Student: Which surface of the target does this nanobody cover?

Tutor: The target is a ubiquitin-like domain-containing protein, and the covered surface spans helices, loops and a strand, mixing nonpolar patches with charged residues. All structures and binding outcomes here are computed, not measured.

Student: The target sequence is: MEKLQLAIPTTRDVPDEESKVDDARRLQEEDIDIVFELPDGSEVQEKFKKGQTIAVLKSYLSMEFDLPMESLKLLHRDTTLIDPYTITDYPDLEALDHVRLRVKQSRK

The starting nanobody, numbered sequentially rather than by an antibody scheme, is: QLQLVESGGGLVQAGGSLRLSCTASGSVFAMGWFRQGPGKEREFVAYIIIGYGIIYYADSVKGRFTISRDNAKNTLYLQMNSLKSEDTAVYYCAATGRSPHGPAVWGKGTRVTVSS

In round one, binder Arg98 hydrogen-bonds to target Ser59 and touches Met63, Pro100 meets target Phe48 and Lys49, and Pro103 meets target Glu29 and Gly51. What's the likely effect of p.Arg98Leu + p.Pro100Arg + p.Pro103Ile?

Tutor: Likely no real change, so the start remains the running best. Arg100 forms a salt bridge with target Glu46, and Ile103 lies against target Gln28, Lys49 and Gly51. Lost hydrogen bonds to target Ser59 and Gln52 may offset those gains.

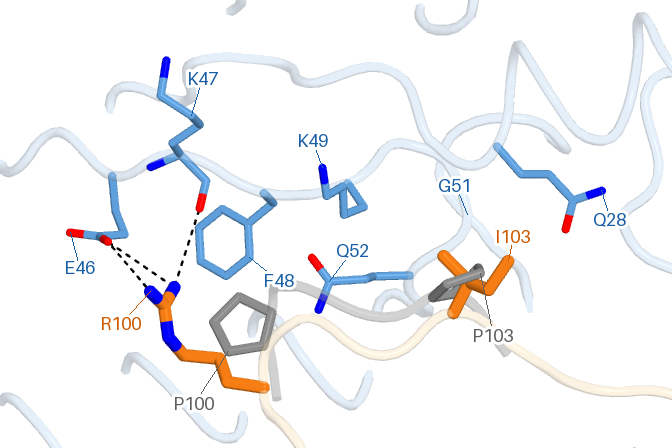
Substitutions p.Pro100Arg + p.Pro103Ile near target Gln28, Glu46 and Lys49, with old side chains gray, new ones orange and target residues blue. These views use one predicted model apiece and draw its polar contacts as dashes; a bond that most other predictions lack is treated as absent in the text.

Student: Binder Tyr47 rests on target Pro84, His101 grazes target Lys47 and Lys49, and Ala104 shares a backbone hydrogen bond with target Gly51. Does p.Tyr47Thr + p.His101Gln + p.Ala104Tyr reduce binding?

Tutor: Yes, it reduces predicted binding. No reliable placement emerges, so contacts cannot explain why.

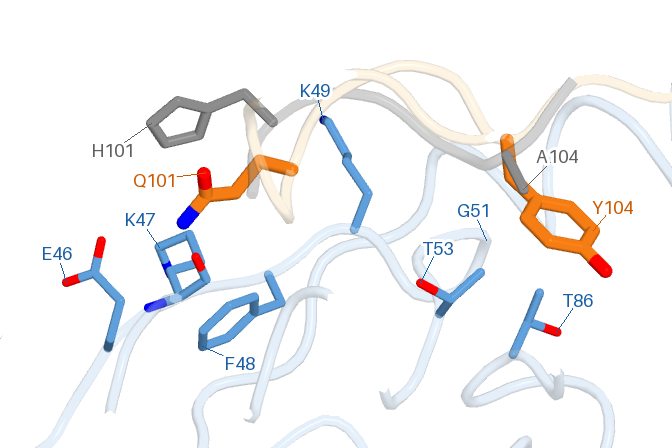
Substitutions p.His101Gln + p.Ala104Tyr overlaid on the earlier pose, near target Lys49 and Gly51.

Student: Binder Phe29 contacts target Ala55, Val56, Ser59 and Met69, while Thr96 hydrogen-bonds to target Gln52. Is p.Phe29Ile + p.Tyr47Met + p.Thr96Gln, which also replaces the ring on Pro84, predicted to be the better binder?

Tutor: No, predicted worse, with no dependable pose. Removing aromatic rings may weaken nonpolar packing, though no single substitution can be blamed.

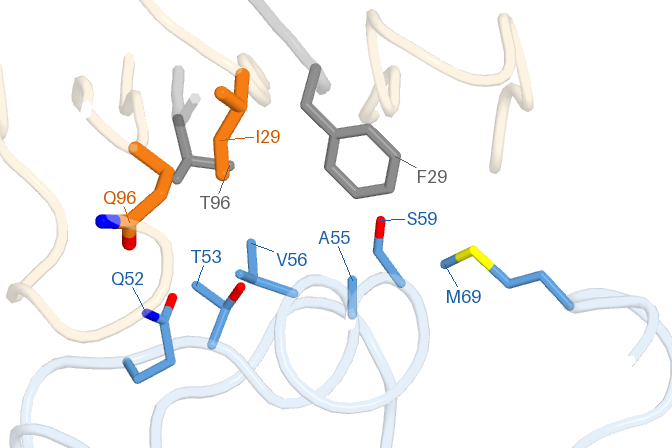
Substitutions p.Phe29Ile + p.Thr96Gln near target Gln52, Val56 and Met69.

Student: Binder His101 only brushes the target's strand, and Ala104 holds target Gly51 by its backbone. If p.His101Tyr + p.Ala104Arg were made, would it lose grip?

Tutor: No, its predicted grip would tighten greatly, and it becomes the running best. The pose shifts, and Tyr101 meets target Val56 and makes a backbone hydrogen bond to Gln52. Arg104 keeps the Gly51 bond, lies along target Thr53 and Thr86, hydrogen-bonds to Pro84's backbone and forms a salt bridge with Asp89. Arginine's length and charged tip plausibly suit this site, although both substitutions may contribute. Binder Thr96, Arg98 and Ser99 lose hydrogen bonds.

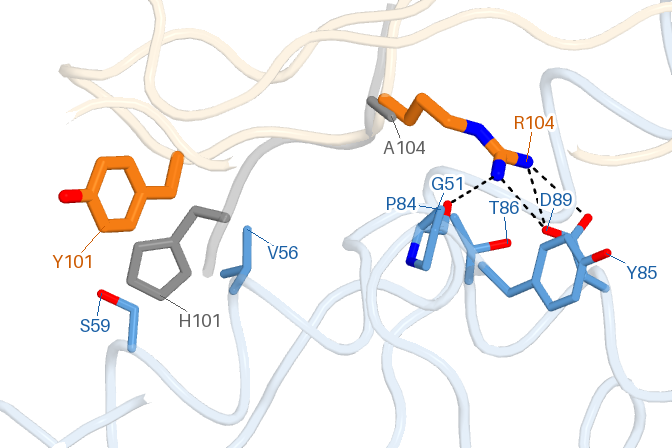
Substitutions p.His101Tyr + p.Ala104Arg near target Val56, Pro84 and Asp89.

Student: In that design, binder Ile49 touches target Ala55, Met69 and Asp83, while Pro100 has no lasting partner. What's the likely effect of p.Ile49Val + p.Pro100Arg?

Tutor: Likely a large loss in binding. The binder shifts, Val49 retains only Met69, Arg100 hardly reaches the target, and Tyr101 leaves Val56. Valine may be too short to fill isoleucine's space.

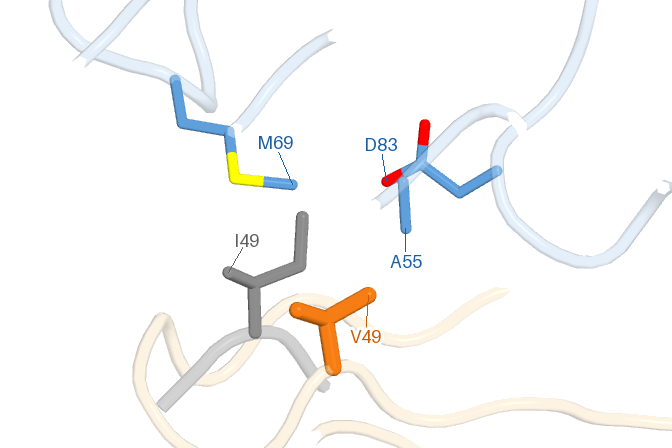
Substitution p.Ile49Val near target Ala55, Met69 and Asp83.

Student: Binder Tyr47 sits on target Pro84, and Tyr101 meets target Gln52 and Val56. Does p.Tyr47Arg + p.Tyr101Phe reduce binding?

Tutor: Yes, predicted binding falls sharply, leaving the pose uncertain. A flexible, charged arginine may be a poor replacement for a ring against proline.

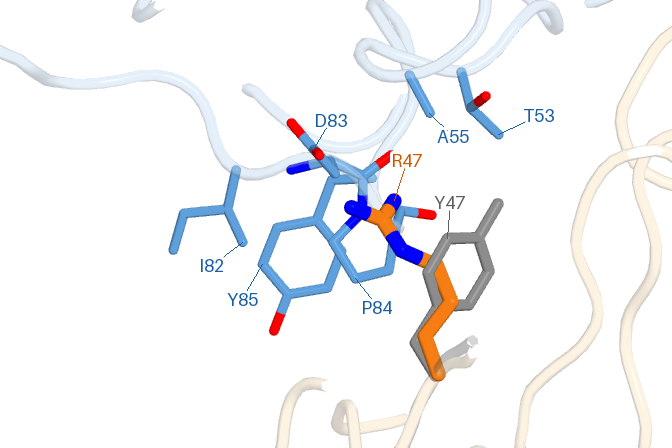
Substitution p.Tyr47Arg overlaid on the earlier pose, near target Asp83 and Pro84.

Student: Binder Tyr52 leans on target Met69, and Arg104 pairs with target Asp89. Is p.Tyr52Glu + p.Arg104Leu predicted to be the better binder?

Tutor: No, predicted far worse, without a trustworthy placement. Leucine cannot form the salt bridge, and glutamate probably suits a nonpolar methionine poorly.

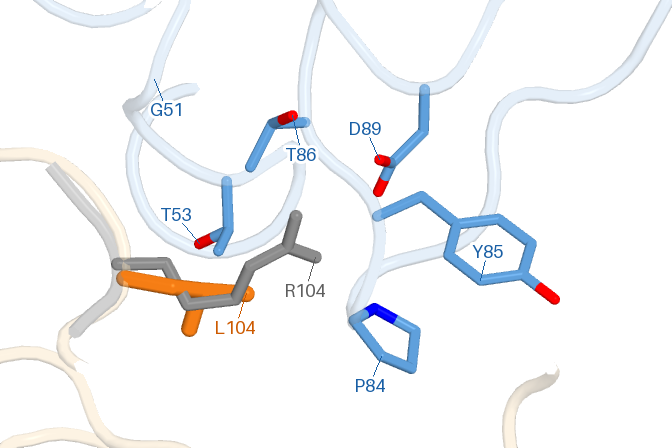
Substitution p.Arg104Leu overlaid on the earlier pose, near target Thr86 and Asp89.

Student: Binder Thr96 skims target Thr53 and Val56, Ile49 spans target Ala55, Met69 and Asp83, and Pro100 is unengaged. Would p.Ile49Val + p.Thr96Glu + p.Pro100Arg lose grip?

Tutor: Yes, its modelled grip would loosen. In a shifted pose, Val49 again keeps only Met69, but Glu96 hydrogen-bonds to target Thr53 and Arg100 to target Ser59. Only Glu96 distinguishes this from round five, so it appears to soften the loss, perhaps through those bonds.

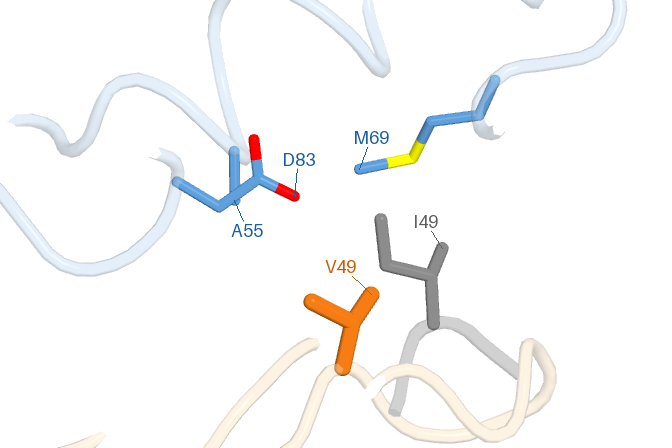
Substitution p.Ile49Val beside target Ala55, Met69 and Asp83.

Student: With binder Tyr52 on target Met69 and Arg104 reaching past target Thr86 to Asp89, what's the likely effect of p.Tyr52Val + p.Arg104Met?

Tutor: Likely a large loss, with no convincing pose. Methionine offers length without charge, and valine has less reach than tyrosine; either could matter.

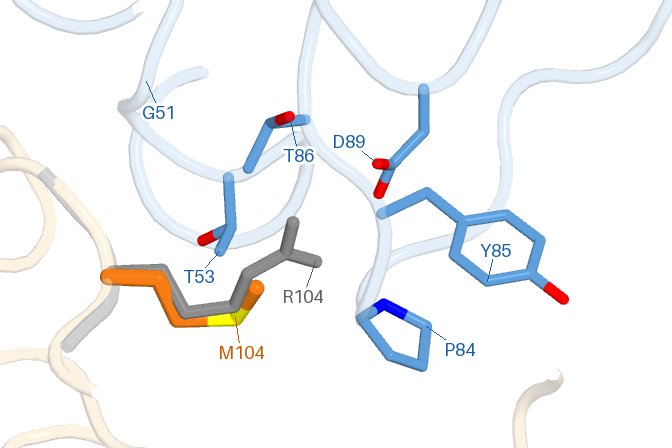
Substitution p.Arg104Met overlaid on the earlier pose, near target Thr53 and Asp89.

Student: Binder Ile49 contacts target Met69, Ile54 target Glu70, and Arg104 target Asp89. Does p.Ile49Thr + p.Ile54Ala + p.Arg104Thr reduce binding?

Tutor: Yes, computed binding drops steeply. The placement is unresolved, but shrinking all these side chains probably sacrifices both packing and charge pairing.

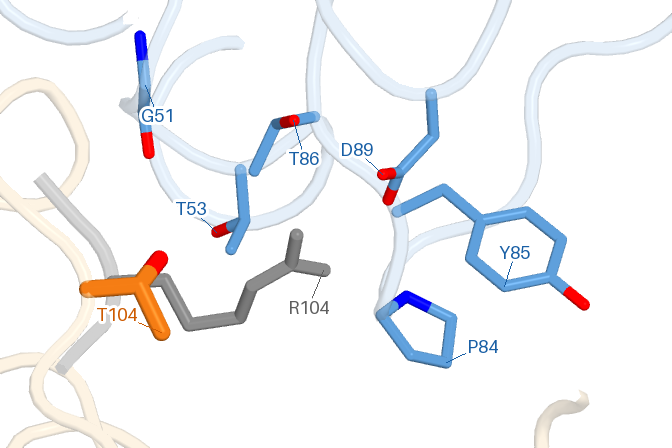
Substitution p.Arg104Thr overlaid on the earlier pose, near target Thr86 and Asp89.

Student: Binder Tyr47 covers target Pro84, Tyr101 touches target Val56, and Gly102 grazes target Gln52. Is p.Tyr47Phe + p.Tyr101Glu + p.Gly102Ser predicted to bind better?

Tutor: No, predicted far worse. Phe47 keeps Pro84 and Ser102 gains a backbone bond to Gln52, but the pose moves and Glu101 merely brushes target Lys49. Losing position 101's contacts may contribute, though that alone is an uncertain explanation.

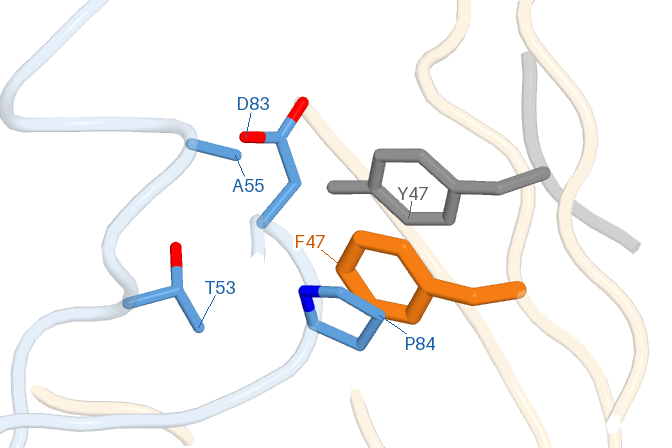
Substitution p.Tyr47Phe near target Asp83 and Pro84.

Student: Binder Tyr47 and Arg104 both contact target Pro84, with Arg104 also reaching Asp89. Would p.Tyr47Lys + p.Arg104Lys lose grip?

Tutor: Yes, its predicted grip would loosen greatly, and no pose is credible. Lysine keeps the charge at 104 but lacks arginine's broad hydrogen-bonding tip. The missing ring at 47 could equally be responsible.

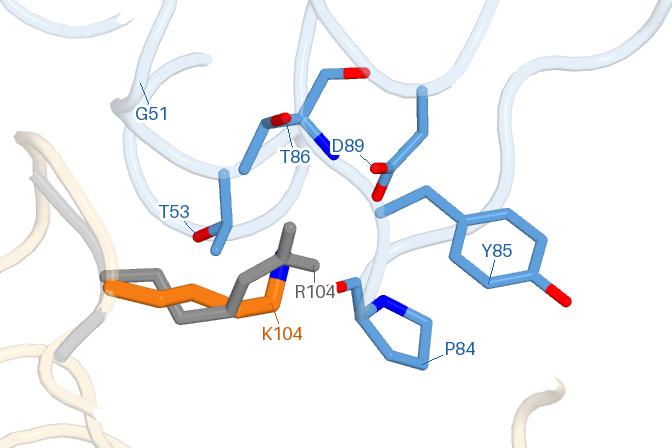
Substitution p.Arg104Lys overlaid on the earlier pose, near target Pro84 and Asp89.

Student: Binder Ile54 touches target Glu70, Tyr101 target Gln52 and Val56, and Pro103 target Gln28 and Gly51. What's the likely effect of p.Ile54Leu + p.Tyr101His + p.Pro103Ile?

Tutor: Likely no real change, so the running best stays. Leu54 keeps Glu70, His101 keeps the Gln52 backbone bond without Val56, and Ile103 adds target Glu29 and Lys49. Gains and losses may balance.

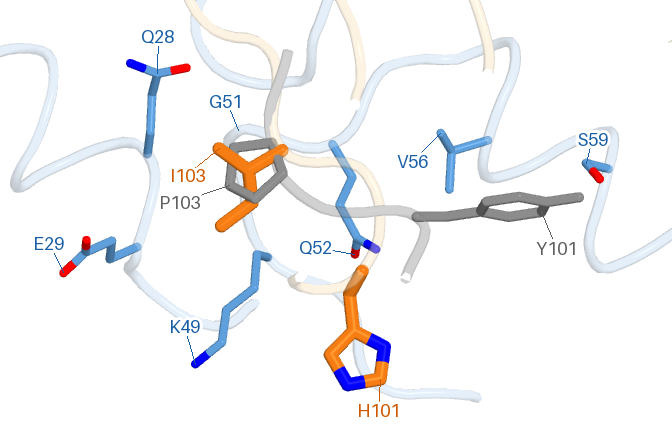
Substitutions p.Tyr101His + p.Pro103Ile near target Glu29, Lys49 and Val56.

Student: Given binder Tyr52's contact with target Met69 and Arg104's bridge to target Asp89, does p.Tyr52Asn + p.Arg104Ile reduce binding?

Tutor: Yes, a large reduction is predicted, with no settled placement. Asparagine offers little nonpolar surface and isoleucine no charge, so both contacts may suffer.

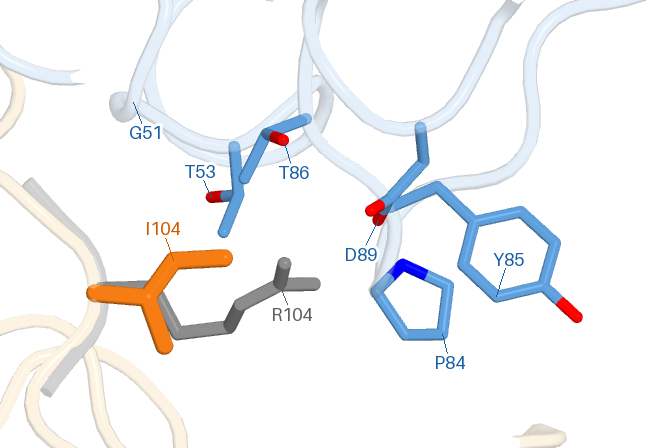
Substitution p.Arg104Ile overlaid on the earlier pose, near target Thr53 and Asp89.

Student: Binder Thr96 skims target Thr53, Pro103 meets target Gln28 and Gly51, and Arg104 holds target Asp89. Is p.Thr96Ile + p.Pro103Gly + p.Arg104Thr predicted to be the better binder?

Tutor: No, predicted far worse. There is no reliable geometry to inspect, but glycine may slacken the loop while threonine forfeits the salt bridge.

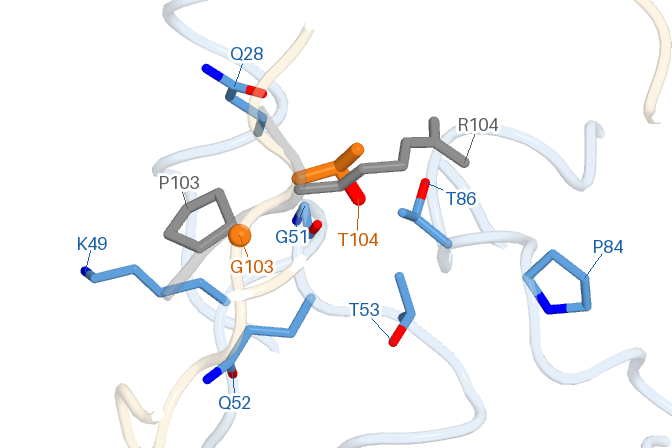
Substitutions p.Pro103Gly + p.Arg104Thr overlaid on the earlier pose, near target Gln28, Gly51 and Thr86.

Student: Binder Phe29 lies on the target helix around Val56, Tyr47 rests on target Pro84, and Tyr56 hydrogen-bonds to target Asp83. Would p.Phe29Val + p.Tyr47Val + p.Tyr56Asp lose grip?

Tutor: Yes, its expected grip would loosen severely, with the pose left undefined. Aromatic packing is presumably lost, and the new aspartate might repel Asp83.

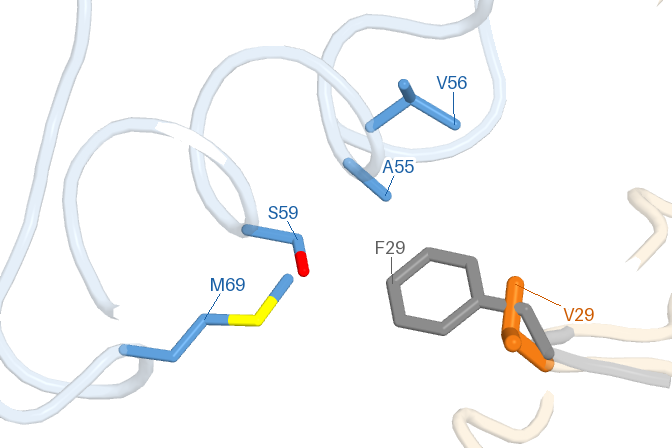
Substitution p.Phe29Val overlaid on the earlier pose, near target Ala55, Val56 and Met69.

Student: Binder Pro100 lacks a steady partner, Gly102 grazes target Gln52, and Pro103 touches target Gln28 and Gly51. What's the likely effect of p.Pro100Arg + p.Gly102Ala + p.Pro103Ile?

Tutor: Likely a gain in binding, making this the running best. Arg100 forms a salt bridge with target Glu46, lies against Phe48 and hydrogen-bonds with Lys47 and Gln52. Ile103 adds target Glu29 and Lys49, Ala102 makes only glancing contact, and Tyr101 releases Gln52 and Val56. Engaging the strand probably outweighs that loss. Arg100 reaches Glu46 only in variants that also carry Ile103, suggesting that its neighbours matter.

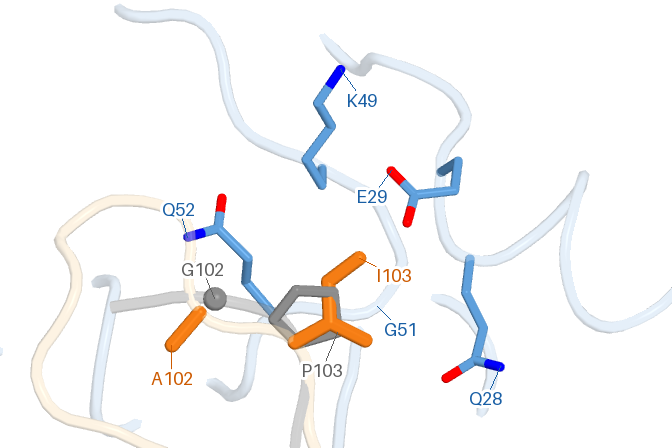
Substitutions p.Gly102Ala + p.Pro103Ile near target Gln28, Glu29, Lys49 and Gln52.

Student: Which design is best overall?

Tutor: The one carrying p.Pro100Arg + p.His101Tyr + p.Gly102Ala + p.Pro103Ile + p.Ala104Arg. It is predicted to bind far better than the start, with moderate confidence in its interface.

Its sequence is: QLQLVESGGGLVQAGGSLRLSCTASGSVFAMGWFRQGPGKEREFVAYIIIGYGIIYYADSVKGRFTISRDNAKNTLYLQMNSLKSEDTAVYYCAATGRSRYAIRVWGKGTRVTVSS

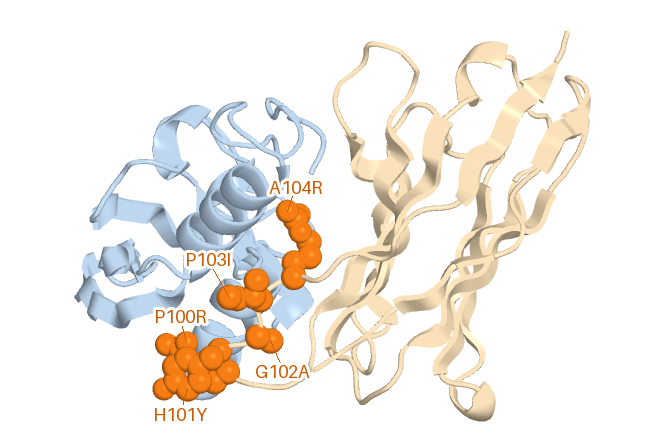
The whole final complex, with the target pale blue, the binder pale orange and side chains that differ from the start as orange spheres.

Student: So what does this target want from a binder?

Tutor: The predictions favor arginine at binder position 104, reaching target Asp89, and arginine at 100, reaching target Glu46, alongside a nonpolar isoleucine at 103. They favor keeping the binder's aromatic surface: Phe29 on the helix, Tyr47 with the untested Phe34 and Phe44 around target Pro84, Tyr52 on target Met69, and Tyr56 bonded to target Asp83. Binder Ile49 seems to need its full bulk, whereas leucine at 54 and histidine at 101 appear tolerated.

They disfavor replacing Arg104, even with lysine, shortening Ile49, or trading those rings for small or charged side chains. Because the substitutions come in groups, each of these preferences remains an inference.